# An antibody against TerB, one side chain at a time

We start with an antibody Fv set against the tellurite resistance protein TerB from Prevotellaceae, possibly just one domain of it.

The target: MEKIIQVVRLMAKTGLFFASVDGIYQERERQYINDYVSGIEQIGDITPELKGEVYGTLNRKFTLDEIISDTRNLLDGFHEMERLSILKGIRSFITKVMNADGHVHPLEHENYKLWKLAFGLQ

The starting design: VH: EVQLVQSGAEVKKPGSSVKVSCKASGYTSTNSFFHWVRQAPGQSLEWIGYIYSPLGYSDYNQKFKNRATLTVDNPTNTAYMELSSLRSEDTAFYYCVNVAGRGIYWGQGTLVTVSS VL: DIQLTQSPSTLSASVGDRVTITCRASESIEEDGLKLLTWFQQKPGKAPKLLMYATSNLGSGVPSRFSGSGSGTEFTLTISSLQPDDFATYYCQQDNFNPWSFGQGTKVEVK

Here is the predicted structure of the unmutated complex.
Amino acid sequence: MEKIIQVVRLMAKTGLFFASVDGIYQERERQYINDYVSGIEQIGDITPELKGEVYGTLNRKFTLDEIISDTRNLLDGFHEMERLSILKGIRSFITKVMNADGHVHPLEHENYKLWKLAFGLQ
Amino acid sequence: EVQLVQSGAEVKKPGSSVKVSCKASGYTSTNSFFHWVRQAPGQSLEWIGYIYSPLGYSDYNQKFKNRATLTVDNPTNTAYMELSSLRSEDTAFYYCVNVAGRGIYWGQGTLVTVSS
Amino acid sequence: DIQLTQSPSTLSASVGDRVTITCRASESIEEDGLKLLTWFQQKPGKAPKLLMYATSNLGSGVPSRFSGSGSGTEFTLTISSLQPDDFATYYCQQDNFNPWSFGQGTKVEVK
């Protein structure tokens, strides 16, 4: 289903964005994101080939605006009752990615606060 | 590394407005946050608000919400803080604070003196 | 709004002393499993300079004699062996919740 591919792409993109500082992220953060995406694969028909293609398209810098826009587009495909649960799942993922090495950088924290504001989370 | 250069000191009369500029250099991303903080002589620091440079989203300390306006000019990477209806208690150093990359960077400060 | 109270407000010390500054928040500043307290150093006539972020991480170029710890409502900054360059005013700051809060400052001065 295209929804599952959209979810995998969004989570990989979101994780890479919040893992990076000046476009640089650590190998353990990359591994954490890969393990998370692999867990999603158990829910759908996502091959290693498709996962490689998704990560291949994510070899550029992303803006917070893109992440917010992509998240809104995903949520539009879900029932309103599901949207808060999905957002809380994404929030949990973001905080774990930012804190993967115990060092939450100032910009990551500011981006996270604005991301929460964009979706009415506190 | 980010460098912030603020406009020079200003002397203002009560009831007037001031606009302080803050030019950021040394980074290639438009994804950054400009905060404004002031420090009255001999006092602690006080947060005024912030603006998110790419989209101009802003939020303000409630104390300043009706008098402060934060803007940003993306092509020049310059943030502005305008404070209206000035009073003598607005006399302070005004700092821009940029959150970018791995750090928090402060401008040199702009002394605004409000006296008759 | 979250209030931060530093102790002591003024501290007299000699070069080589171990110095500890405490910052107490009126309510927990931990959010979503994050304990984010920032420390700034300010010398007279200068802008504040980032010292520590996220409770325990040194800012760029900050000597390793500085360390930070804490959680919830209580945080500390420690200077293991005070140097002449360390006589300054220190501020804690939280930015998990808007508005930002700053402590009232701790002035470390020559004994």

All the structures here are predicted, and every verdict on binding is calculated from them rather than measured. Heavy-chain residues carry H:, light-chain residues L:, and target residues no prefix. Numbering runs sequentially along each chain rather than following an antibody scheme.

The Fv straddles the target helix running from P106 to L117. Its heavy chain covers L107, E110, N111 and L114, while its light chain meets H109, Y112, K113 and K116 and reaches the loop around V104.

## Around P106 and H109

Round one combines V to D at position H:99 with Y to I at position L:53, and the complex is predicted to form less readily. Both original residues pack on P106, and the valine, in CDR-H3, also touches E110. An aspartate there might repel E110, but the variant has no reliable pose, and we cannot separate the mutations.

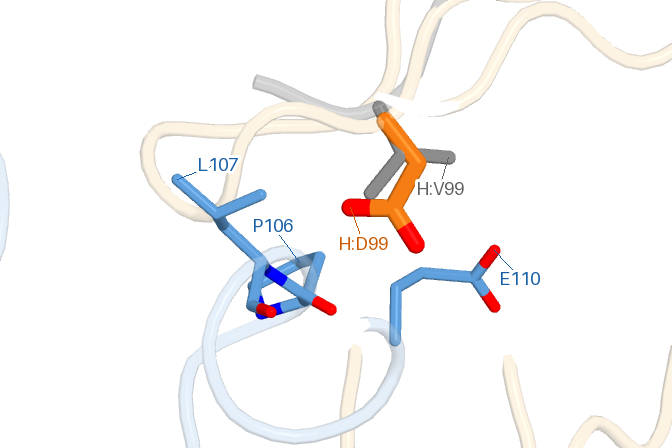
V to D at H:99 near P106, L107 and E110, with the variant laid onto the earlier pose: old side chain gray, new orange, target blue. Throughout, dashed lines are the polar contacts of just the one model drawn; the description keeps to bonds found in a majority of the models.

In round two, the variant with L to S at position L:34 shows poorer predicted binding. This CDR-L1 leucine lies against N99 and Y112. No dependable pose emerges with serine, which is probably too small and polar to cover that surface.

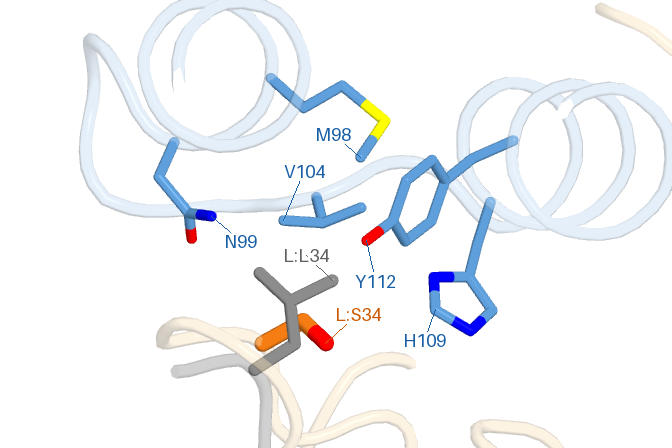
L to S at L:34, with M98, N99, V104, H109 and Y112.

Here's what V to L at position H:99 does in round three: it lowers predicted affinity. Again the pose is uncertain. Leucine is hydrophobic too, so the space by P106 and E110 may call for valine's compact shape.

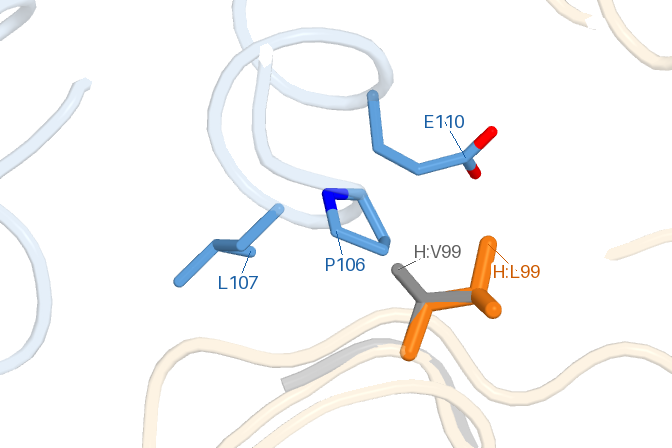
V to L at H:99, laid onto the earlier pose beside P106, L107 and E110.

For round four's binder, carrying N to T at position L:96, modelled association is favored over the starting design. The CDR-L3 asparagine hydrogen-bonds to H109, whereas threonine only grazes H109 and K113. Meanwhile H:V99 gains L107 and L:L34 gains V104, so the benefit may come from neighbors settling differently. We keep the threonine.

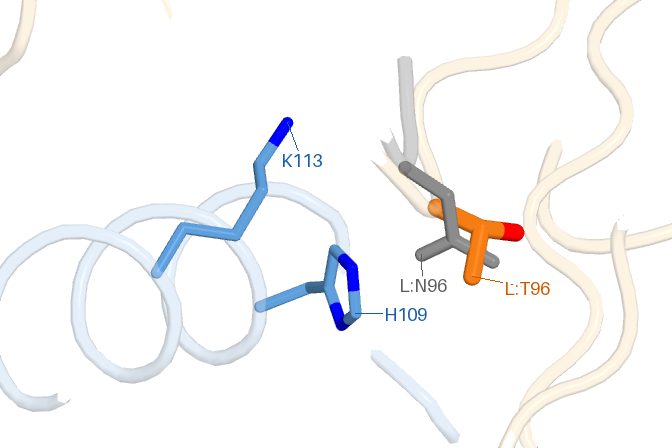
N to T at L:96, beside H109 and K113.

If we apply L to Y at position L:36 in round five, binding is expected to stay about flat. Tyrosine retains leucine's packing on V104 and H109, adds P106, and hydrogen-bonds to the backbone of V104 and H105. Losses elsewhere, including H:V99 against L107, may offset that. Leucine stays.

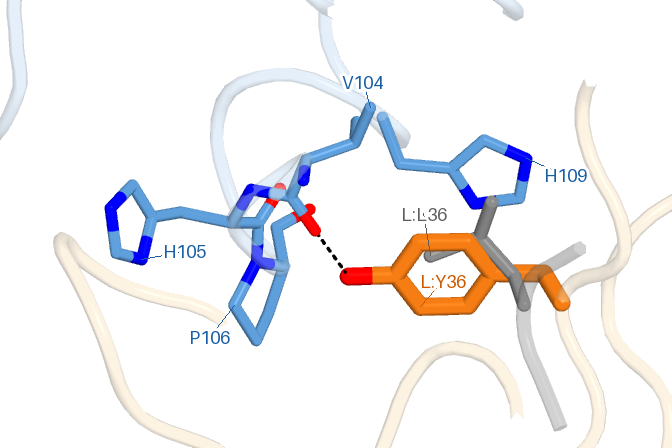
L to Y at L:36, with V104, H105, P106 and H109.

## The heavy loops and CDR-L3

Upon G to P at position H:101 in round six, the modelled complex forms more readily. Glycine hardly reaches V21, D22 and L107. Proline packs on all three, and its backbone hydrogen-bonds to H105. The ring plausibly fills a gap while stiffening CDR-H3, and we carry it forward.

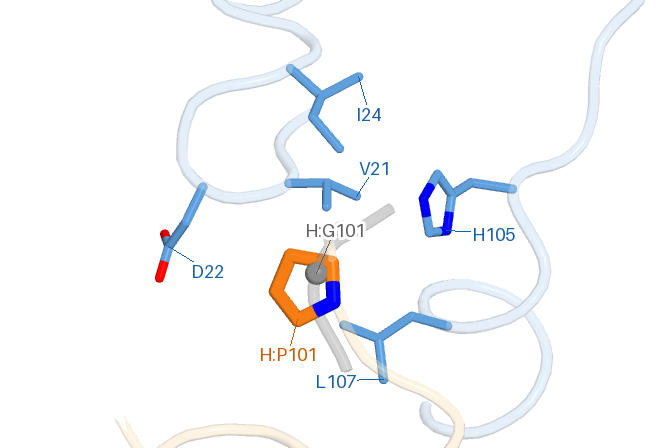
G to P at H:101, among V21, D22, H105 and L107.

Round seven's variant, F to Q at position L:97, shows poorer computed binding. Phenylalanine merely brushes K113 and K116, glutamine makes no lasting contact, and L:L34 loses H109. Such slight direct contacts explain little; perhaps the ring supports the light-chain loops.

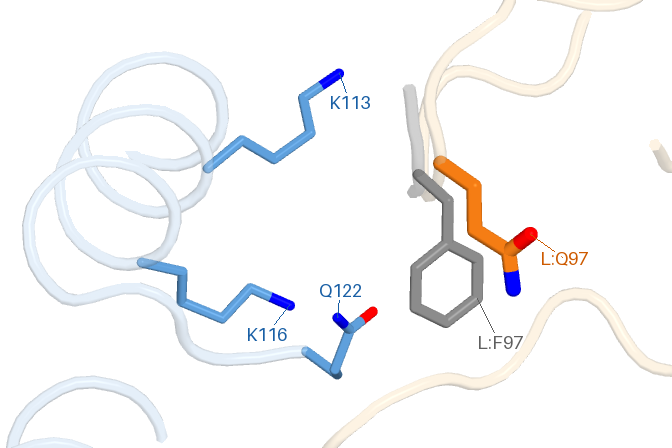
F to Q at L:97, near K113, K116 and Q122.

Round eight pairs F to Y at position H:33 with L to T at position H:55, and this raises predicted affinity. In CDR-H1, tyrosine keeps the ring's packing on L107, E110, N111 and L114 and adds a hydrogen bond to N111. In CDR-H2, threonine largely gives up leucine's contact with D65. The new hydroxyl is a tempting explanation, but neither mutation is tested alone. Both join the best design so far.

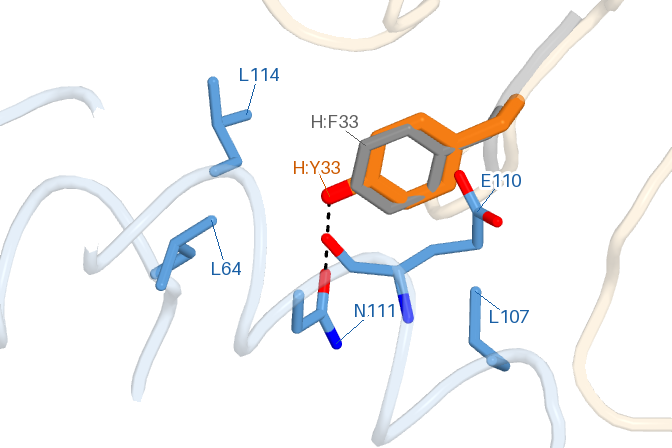
F to Y at H:33, against L107, E110, N111 and L114.

With P to T at position H:101 in round nine, predicted association is on par with the best design so far. Threonine packs on V21 and D22 and preserves the backbone bond to H105, though it lacks the L107 contact. A modest side chain, ring or not, seems sufficient. Proline remains.

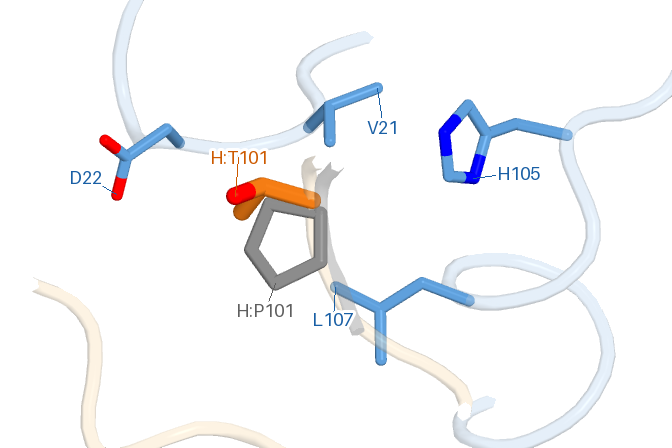
P to T at H:101, with V21, D22, H105 and L107.

## Along K113, K116 and L117

If N to D at position L:98 is applied in round ten, computed binding holds roughly level. A hydrogen bond to K113 becomes a salt bridge, but the new negative charge also sits near E110. Attraction and repulsion may cancel, and we retain asparagine.

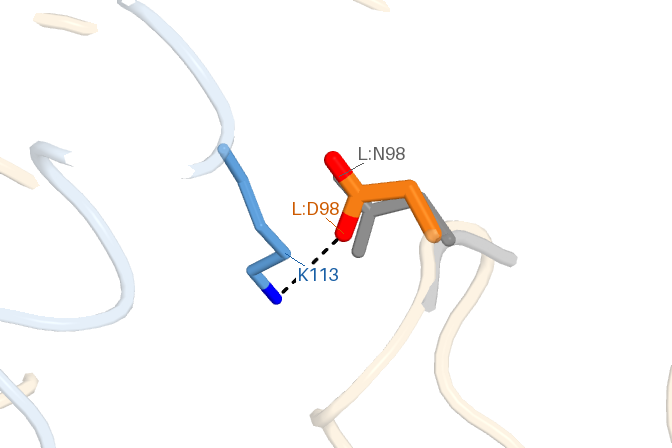
N to D at L:98, beside K113.

Upon Y to M at position H:57 and E to G at position L:31 in round eleven, the complex is predicted to form far less readily. Methionine scarcely touches L117, where tyrosine packs on both L114 and L117, and glycine forfeits the salt bridge to K116. The pose shifts, and H:Y33 loses L107, E110 and its bond to N111. Either mutation, or both, could be responsible.

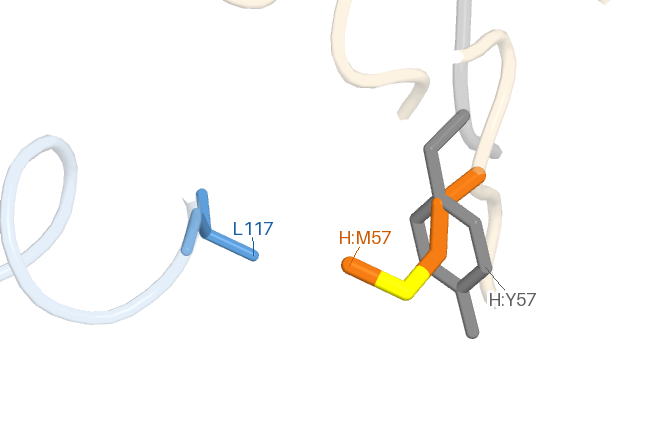
Y to M at H:57 near L117, with the old binder laid onto the new pose.

The round twelve variant, F to K at position L:97, shows weaker predicted binding. Lysine finds no steady partner, and H:P101 loses its bond to H105. Repulsion from K113 and K116 is conceivable, but neutral glutamine also falls short, so losing the ring is the simpler inference.

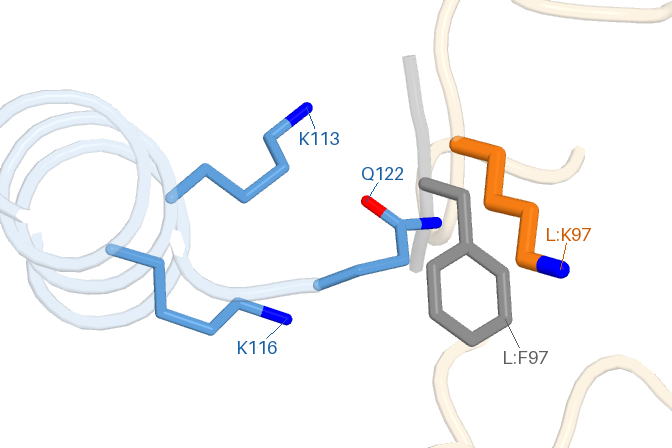
F to K at L:97, near K113, K116 and Q122.

Here's what Y to F at position H:57 and D to M at position L:95 do in round thirteen: they raise modelled affinity. Phenylalanine covers L114 and L117 as tyrosine does, without the hydroxyl. Methionine keeps a backbone bond to K113, drops one to H109, and removes a negative charge beside E110. Relieving that repulsion may help, though the credit belongs to the pair. We keep both.

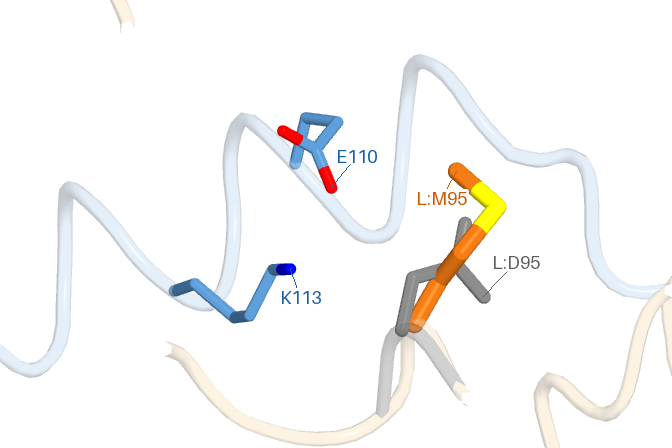
D to M at L:95, beside E110 and K113.

## CDR-L1 and its heavy-chain partners

For the binder carrying D to E at position L:32 and G to K at position L:33 in round fourteen, computed association is about equal to that of the best design so far. Glutamate preserves the R91 salt bridge and T95 packing, adding a hydrogen bond to T95. Lysine, like glycine, just skims N99. The chemistry changes little, and neither is adopted.

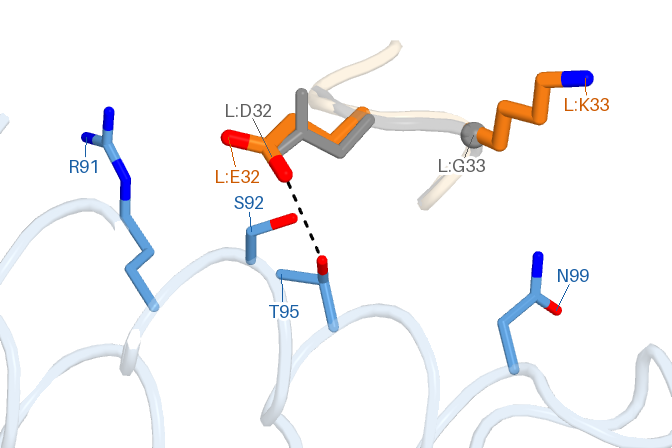
D to E at L:32 and G to K at L:33, with R91, T95 and N99.

If round fifteen's Y to G at position H:33 and L to D at position L:36 are applied, predicted binding drops sharply. Glycine abandons all of tyrosine's packing and hydrogen bonds along the helix. Aspartate still touches H109 but loses V104. Both changes strip away nonpolar surface, which probably matters, though their shares are unknown.

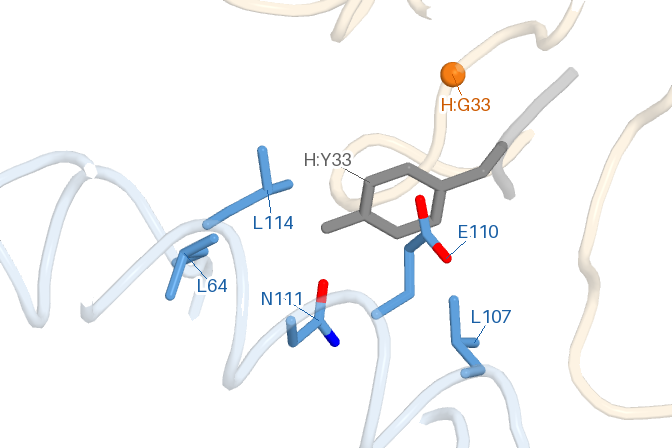
Y to G at H:33, facing L107, E110, N111 and L114.

Upon P to R at position H:101 and E to Y at position L:31 in round sixteen, the modelled complex forms much less readily. Arginine retains D22 and the backbone bond to H105 but loses V21 and L107. Tyrosine trades glutamate's hold on Y112 and K116 for Q122. As in round eleven, a large decline accompanies the loss of that salt bridge, but again a second mutation clouds the cause.

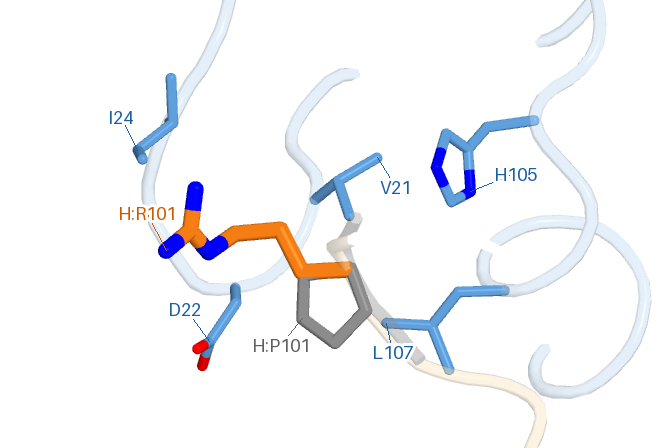
P to R at H:101, near V21, D22, H105 and L107.

In round seventeen, the variant with Y to W at position H:33 and L to Q at position L:34 shows poorer predicted binding. Tryptophan still bonds to N111 but stops packing on it and on L107. Glutamine hydrogen-bonds to H109 and touches V104, yet gives up leucine's contacts with T95, M98, N99 and Y112. One new bond seemingly cannot repay the packing lost across the two sites.

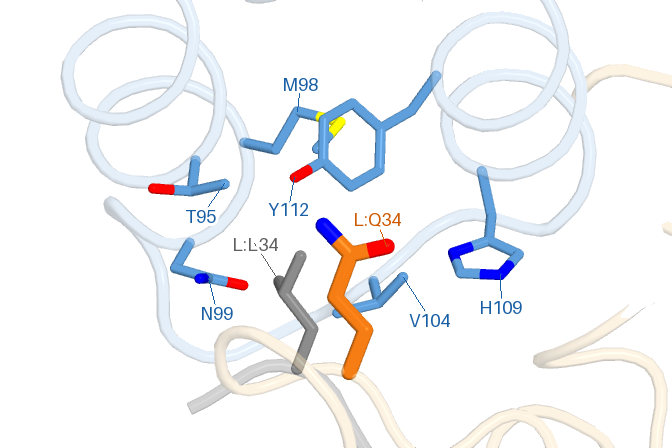
L to Q at L:34, with T95, M98, N99, V104, H109 and Y112.

## What this surface asks for

The best design overall comes from round thirteen, with H:Y33, H:T55, H:F57, H:P101, L:M95 and L:T96. It is predicted to bind far better than the start, with a confidently modelled interface.

Its sequence: VH: EVQLVQSGAEVKKPGSSVKVSCKASGYTSTNSYFHWVRQAPGQSLEWIGYIYSPTGFSDYNQKFKNRATLTVDNPTNTAYMELSSLRSEDTAFYYCVNVAPRGIYWGQGTLVTVSS VL: DIQLTQSPSTLSASVGDRVTITCRASESIEEDGLKLLTWFQQKPGKAPKLLMYATSNLGSGVPSRFSGSGSGTEFTLTISSLQPDDFATYYCQQMTFNPWSFGQGTKVEVK

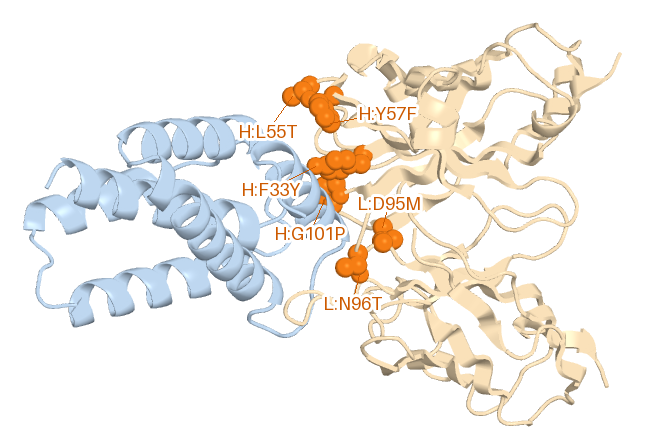
The whole final complex, target pale blue and binder pale orange, with side chains that differ from the start as orange spheres.

The predictions favor aromatic rings along the helix: tyrosine at H:33, bonding to N111, and a ring at H:57 over L114 and L117. They favor compact valine at H:99 by P106, and proline or threonine at H:101 by V21 and D22. On the light chain, they favor leucine at L:34 across the patch from T95 to Y112, leucine or tyrosine at L:36 on V104, and threonine at L:96.

Charge appears best placed at the rim, with acids at L:31 and L:32 facing K116 and R91. Near E110, the favored design has neutral methionine at L:95, and an acid at L:98 brings no predicted gain. The models argue against enlarging H:99, making L:34 polar, or swapping L:F97 for a polar residue, however little of the target it touches.